# Side-chain changes in a minibinder against a bacterial 2'-5' RNA ligase

The binder covers a patch of bacterial 2'-5' RNA ligase where an exposed, largely nonpolar loop lies beside a helix, with acidic residues along one edge. Every structure and every statement about binding here comes from computational prediction, not experiment.

Target sequence: MNDFSSYFIGIPLPQKYQQDFEDLQTDVFKISPLCKTTHPKSPHITVYYLDKQSQSNLVEIIKEVKKHVSVLKETKLKVGGFGYFGEDKPRILFLDVQYPSKLKEFNEVISKSLSTYSAYDNNLPFHPHVTVAWVGDPDAQVAFNACKAELTPCLKKVNWTFEITEVVLYGVDTSQKPEYHEKLITIAVR

Starting binder, 66 residues: YEEFKKLFRKRYYEFMGERAPEEQFQGLLRFFRVLYDLWKAEGLSNEQIVDRLIKVINRVLFGPNN

Predicted structure:
Amino acid sequence: MNDFSSYFIGIPLPQKYQQDFEDLQTDVFKISPLCKTTHPKSPHITVYYLDKQSQSNLVEIIKEVKKHVSVLKETKLKVGGFGYFGEDKPRILFLDVQYPSKLKEFNEVISKSLSTYSAYDNNLPFHPHVTVAWVGDPDAQVAFNACKAELTPCLKKVNWTFEITEVVLYGVDTSQKPEYHEKLITIAVR
Amino acid sequence: YEEFKKLFRKRYYEFMGERAPEEQFQGLLRFFRVLYDLWKAEGLSNEQIVDRLIKVINRVLFGPNN
């Protein structure tokens, strides 16, 4: 049985874009061979990080998420644009999310509703994104910073639009390489 | 720089136990060029730079987040 190291609430990238996501990761690796890509089968937008949780807490968390999922009714997103977290020591390459106002509203109400289940307080603004790859080693980050501009042609082509139809409780399975984000509970957006 | 490439190829083979496909090895050289330039400017020998690069590869491939 897989042991989940942590949990989060997220929105999956639709299956029809999965191959495009994996192809992008291949191009990233060719230019930056010491990046670690996220698992190609689980691209997603993280909405709220939960860290470790007991099973009884997860039951209550799902109930709370269900109360608010209608905020996302008829919400369309565009995954387009890109950036790097870490400034001159970039550690994460991400795809940006356009027209995020409903998603930000959802994050706000969920954060308020779930505050008692989170062990940490994140003072940073919510920045919805799809993580493509990360670079953990400090020397590899220097090399990545020098070459990352070469990624612009493949990154700028991303333009994936979709309507949000589900919100997912994910479990992080660190027994896989790269770690896999397993869909544990799917909540339909109505 | 040519002498550095010969040494790095030799040490990479010694470390990995196998030769990288040529395209893959050239990709590594392009990726690491900035580190080579920086460390050369700091006065490091080719041997010292190769030692550091092999350590980077080791940390990335076999480190805690591999």
């Amino acid at each position: 049985m897989n042991d989940f190291s942590s949990y989060f609430i997220g929105i999956p990238l639709p299956q029809k874009y999965q191959q495009d996501f994996e192809d992008l990761q291949t191009d990233v690796f060719k230019i930056s061979p010491l990046c670690k890509t996220t698992h190609p089968k689980s691209p997603h937008i993280t909405v709220y990080y939960l860290d470790k949780q007991s099973q009884s807490n997860l039951v209550e968390i799902i109930k709370e998420v269900k109360k608010h999922v209608s905020v996302l009714k008829e919400t369309k997103l565009k995954v387009g644009g890109f950036g790097y977290f870490g400034e001159d020591k970039p550690r994460i390459l991400f795809l940006d999310v356009q027209y995020p106002s409903k998603l930000k509203e959802f994050n706000e109400v969920i954060s308020k509703s779930l505050s008692t289940y989170s062990a940490y307080d994140n003072n940073l603004p919510f920045h919805p994104h799809v993580t493509v790859a990360w670079v953990g080693d400090p020397d590899a980050q220097v090399a990545f910073n020098a070459c990352k501009a070469e990624l612009t042609p493949c990154l700028k082509k991303v333009n994936w639009t979709f309507e949000i139809t589900e919100v997912v409780l994910y479990g992080v399975d660190t027994s896989q390489k790269p770690e896999y984000h397993e869909k544990l509970i799917t909540i339909a957006v109505r | 720089y040519e002498e550095f490439k010969k040494l790095f190829r030799k040490r990479y083979y010694e470390f990995m136990g196998e030769r990288a496909p040529e395209e893959q090895f050239q990709g590594l050289l392009r990726f690491f060029r900035v580190l080579y330039d920086l460390w050369k400017a700091e006065g490091l020998s080719n041997e010292q730079i190769v030692d550091r690069l092999i350590k980077v590869i080791n940390r990335v491939l076999f480190g805690p987040n591999n």

Initially, the binder's second helix lies across target P33 and L34 and the target helix bearing A143. Its third helix reaches target D137 and D139. Each round is compared with the parent sequence, meaning the best design so far. All changes are to the binder.

## Round 1: R59Y

R59Y makes the design far less likely to bind, by the model. In the third helix, R59 forms salt bridges with target D137 and D139, and the variant has no reliable pose. This parent seems to depend on that charge pairing, which tyrosine cannot supply.

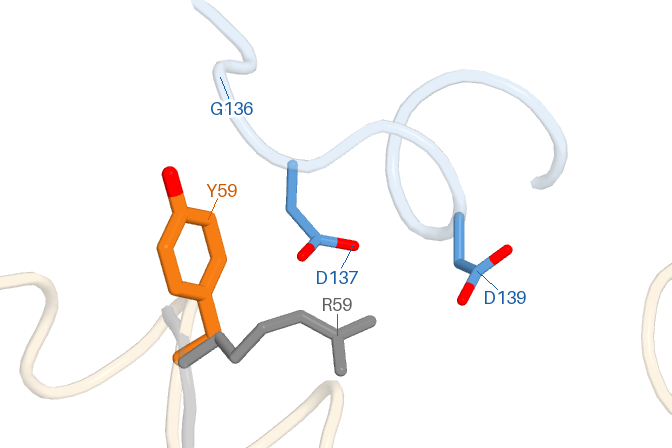
R59Y overlaid on the parent pose near target D137 and D139, with the old side chain gray, the new one orange and target residues blue. Each close-up shows one of several predicted models, with close polar atoms joined by dashes; a bond that most other predictions lack is treated as absent in the text.

## Round 2: L35I

L35I is predicted to impair binding severely. L35, in the second helix, rests against target D139, V142 and A143, whereas the isoleucine variant finds no dependable placement. Branching next to the backbone may fit this surface poorly.

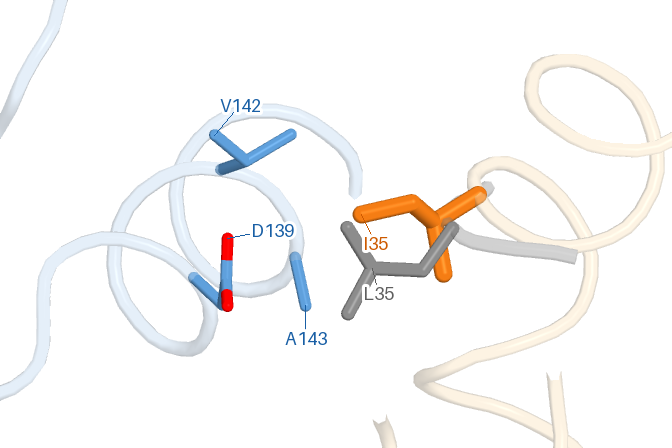
L35I overlaid on the parent pose near target D139, V142 and A143.

## Round 3: F31M and N65Y

With F31M and N65Y, predicted binding is essentially unchanged, and the parent stays. In the second helix, methionine keeps the contacts of F31 with target S32, P33, L34, A143, F144 and C147, plausibly because it is long, flexible and nonpolar. In the binder's tail, position 65 trades a backbone hydrogen bond to target K36 for packing against K36, W134 and P178.

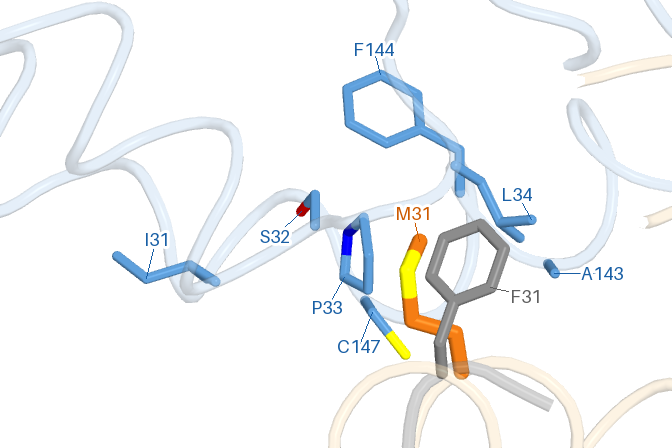
F31M among target S32, P33, L34, A143, F144 and C147.

## Round 4: L28V and R59Y

L28V with R59Y gives a much poorer predicted binder. The changes shorten a second-helix side chain that touches target P33 and again remove the salt bridges, leaving no trustworthy pose. R59Y does this alone, so the effect of valine is unknown.

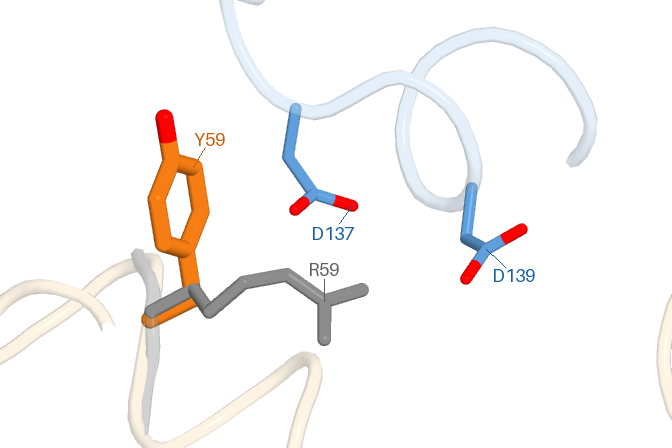
R59Y overlaid on the parent pose beside target D137 and D139.

## Round 5: V60Y and N65E

For V60Y and N65E, the predicted effect is strongly negative. In the parent, third-helix V60 touches target L34 and D137, and N65 hydrogen-bonds to target K36. The variant cannot be placed with confidence. Tyrosine may be too bulky here, but the two changes are not separated.

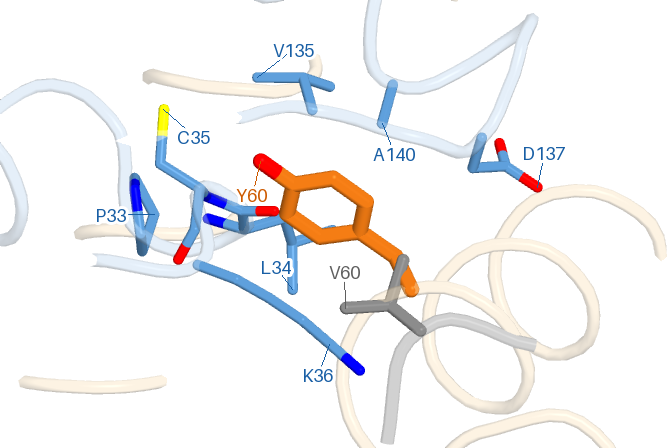
V60Y overlaid on the parent pose near target L34, K36 and D137.

## Round 6: Q24F

Q24F is predicted to improve binding and enters the parent sequence. Q24, in the second helix, has no consistent target contact, while phenylalanine lies against target F29 and P33. Its ring probably extends the buried nonpolar surface. Binder N65 also exchanges its backbone hydrogen bond to target K36 for another hydrogen bond to that residue.

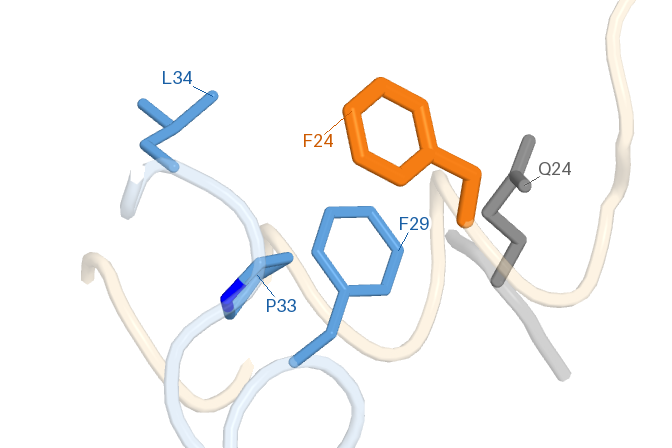
Q24F beside target F29, P33 and L34.

## Round 7: F31L

F31L is expected to give a much weaker binder. F31 bridges the target's S32–L34 loop and helix residues A140, A143, F144 and C147, and with leucine no convincing complex emerges. Given the earlier result with methionine, reach or shape may matter more than aromaticity.

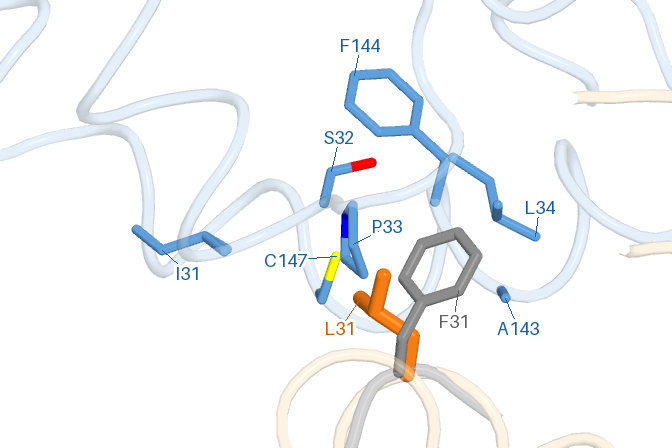
F31L overlaid on the parent pose among target P33, L34, F144 and C147.

## Round 8: G27A and V60E

G27A with V60E yields a better predicted binder, and both are carried forward. Where V60 only packs against target L34 and D137, glutamate forms a salt bridge with K36, hydrogen-bonds to the backbone of G136 and D137, and touches V135 and A140. In the second helix, A27 grazes target K30 as well as the P33 that glycine brushes.

Binder V56 gains contact with target A140, and binder I57 and L61 with target L34. Binder F31 loses target A140, and N65 loses its hydrogen bond. The glutamate network is an attractive explanation, although neither change is tested alone.

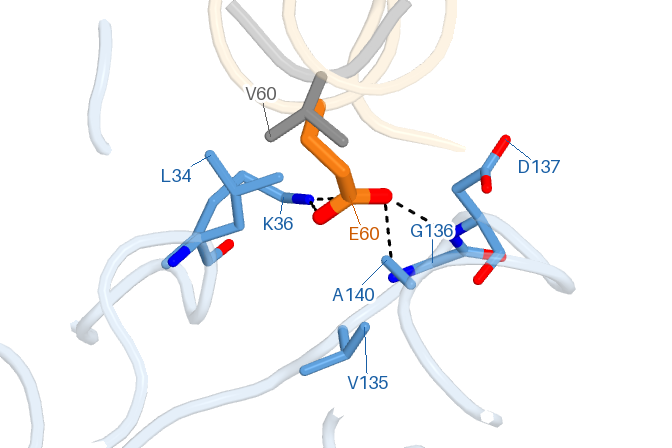
V60E near target K36, V135, G136, D137 and A140.

## Round 9: F32N and I57V

The variant carrying F32N and I57V is far less likely to bind, by the model. Binder F32 and I57 meet target L34 from the second and third helices, and the variant has no reliable pose. A polar residue and a shorter one presumably cover this leucine poorly, though either could be responsible.

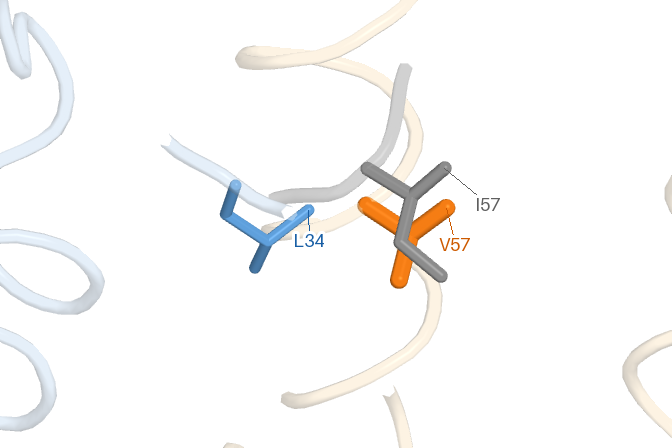
I57V beside target L34.

## Round 10: E60L and N66Y

E60L and N66Y together have a large negative predicted effect, and the binding mode becomes uncertain. Leucine cannot reproduce the salt bridge to target K36 or the hydrogen bonds to the G136 and D137 backbone. Terminal N66 has no stable contact to lose, so E60L is the likelier cause.

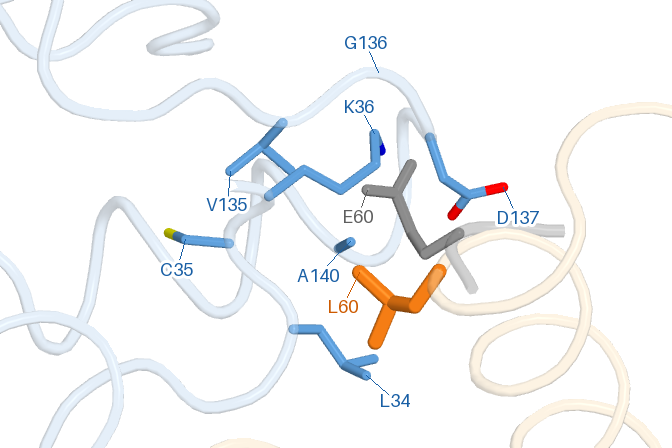
E60L overlaid on the parent pose near target K36, G136 and D137.

## Round 11: P21N and R59Y

P21N with R59Y is expected to make a stronger binder, and the pair joins the parent sequence. Loop position 21 makes no lasting target contact before or after. R59, by now paired only with target D137, gives way to a tyrosine that lies against G136 and D137. Binder V56 loses contact with target D139, and I57 with target L34.

The contrast with rounds 1 and 4 suggests that context matters: E60 may now anchor this edge, making arginine dispensable. An indirect contribution from P21N remains possible.

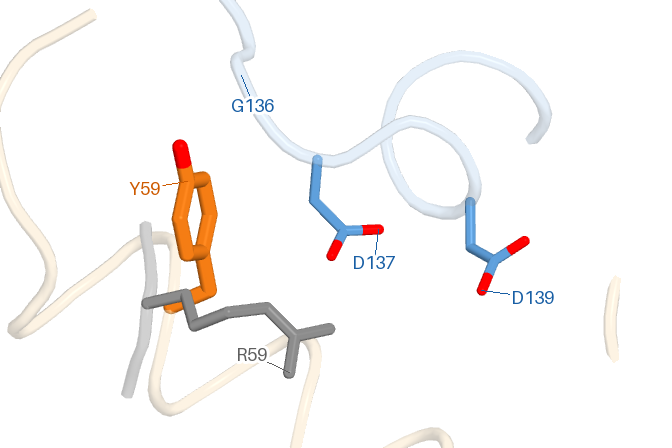
R59Y beside target G136, D137 and D139.

## Round 12: A27V and E60T

A27V and E60T are predicted to impair binding greatly. No credible pose remains to show their contacts. Threonine is uncharged and probably too short to replace E60 at target K36, G136 and D137, while valine may crowd target P33, which A27 touches.

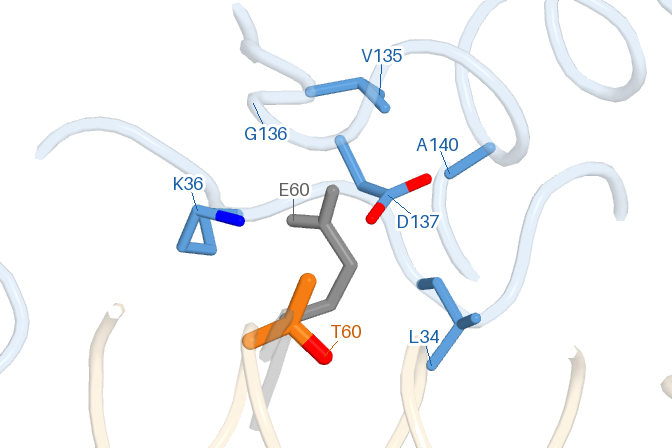
E60T overlaid on the parent pose near target K36, G136 and D137.

## Round 13: F31V and Y59H

F31V with Y59H is a far poorer predicted binder. Of the broad F31 footprint, valine keeps only target P33 and C147. Histidine retains target D137 and hydrogen-bonds to it, but loses G136. Binder L35 and L61 lose target A143 and L34, respectively, while binder R30 gains a salt bridge with target E150. An underfilled site at position 31 would agree with round 7, though histidine may contribute.

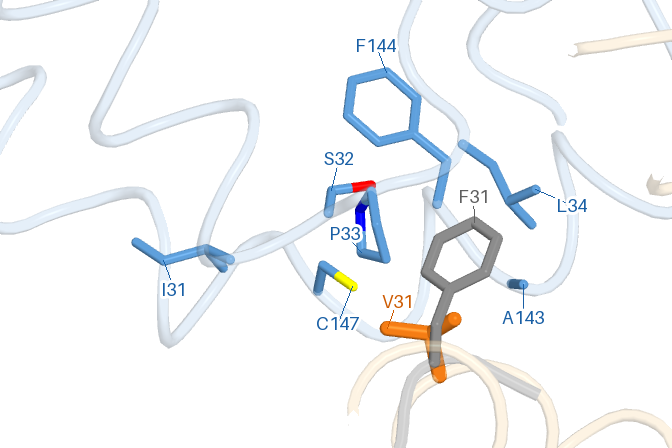
F31V among target P33, L34, A143, F144 and C147.

## Round 14: A27I and N66E

With A27I and N66E, the expected result is a much weaker binder. Isoleucine touches target P33 just as alanine does, glutamate loses the faint contacts of N66 with target W134 and G136, and binder N65 gains a hydrogen bond to the target Q176 backbone. These small shifts do not explain so large a drop.

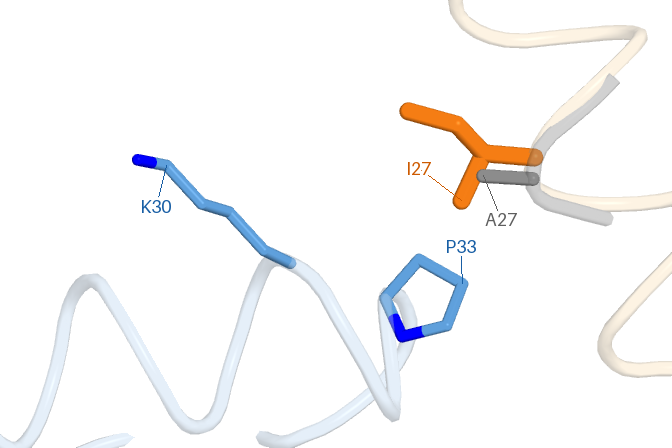
A27I beside target K30 and P33.

## Round 15: F32Y and N66H

The predicted effect of F32Y and N66H is sharply negative. Tyrosine keeps target L34 and adds A143, which binder L35 loses. Histidine grazes target W134 but no longer G136, and binder P64 gains a backbone hydrogen bond to target K36. The added hydroxyl may be unwelcome among nonpolar residues, but the contacts leave the cause unclear.

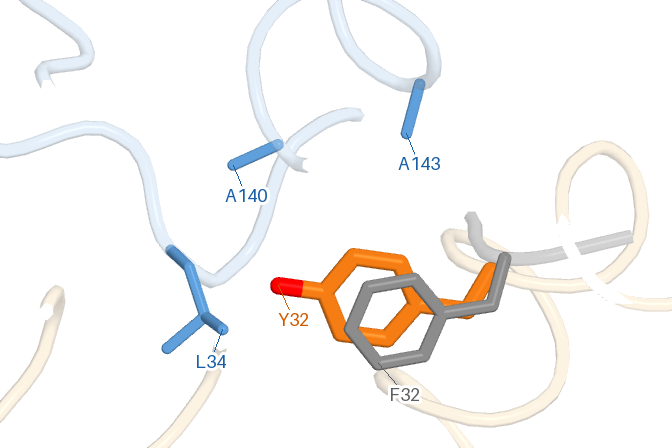
F32Y near target L34, A140 and A143.

## Round 16: F24K and N65Y

F24K with N65Y is less likely to bind, by the model, so the parent stays. Lysine gives up the packing of F24 against target F29 and P33. Position 65 moves from light contact with target W134 and E179 to packing against K36 and W134. Round 6 points to the lost phenylalanine as the probable cause.

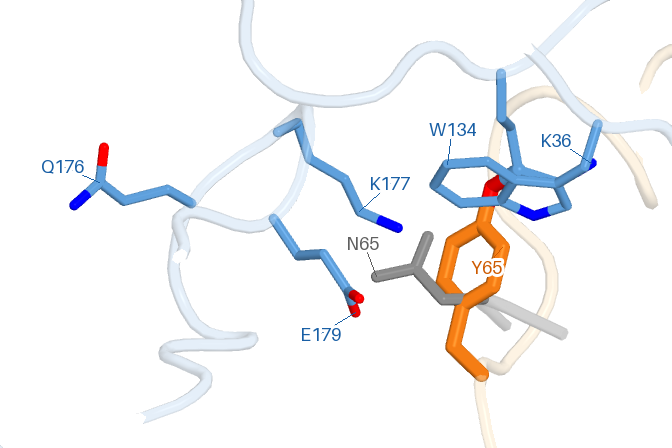
N65Y near target K36, W134 and E179.

## The final design and what the target favors

The best design comes from round 11 and carries P21N, Q24F, G27A, R59Y and V60E. It is a far better predicted binder than the start, with a confidently modelled interface.

Final sequence: YEEFKKLFRKRYYEFMGERANEEFFQALLRFFRVLYDLWKAEGLSNEQIVDRLIKVINYELFGPNN

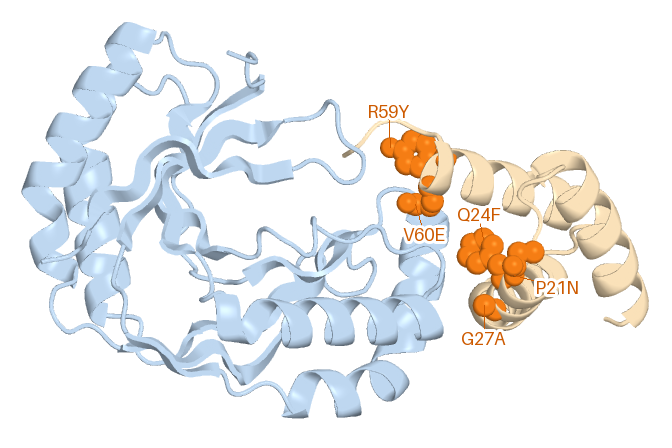
The final complex, with the target pale blue, the binder pale orange and side chains that differ from the start as orange spheres.

The predictions favor nonpolar coverage of the target's P33–L34 loop and the neighboring helix. Binder F31 spans the two, with methionine apparently tolerated. Binder F24 covers target F29 and P33, binder L28, F32 and L61 surround target L34, and binder V34, L35 and W39 line the target helix between D139 and A146.

At the polar edge, the favored designs place glutamate at binder position 60, where it reaches target K36 and the G136–D137 backbone. Tyrosine at 59 is favored only in a design that also has this glutamate and the other retained changes; the starting design appears to need arginine.

The predictions argue against leucine at binder position 31 and isoleucine at 35. Paired changes also suggest, less firmly, avoiding lysine at 24, branched residues at 27, valine at 31, polar groups at 32 and the replacement of E60.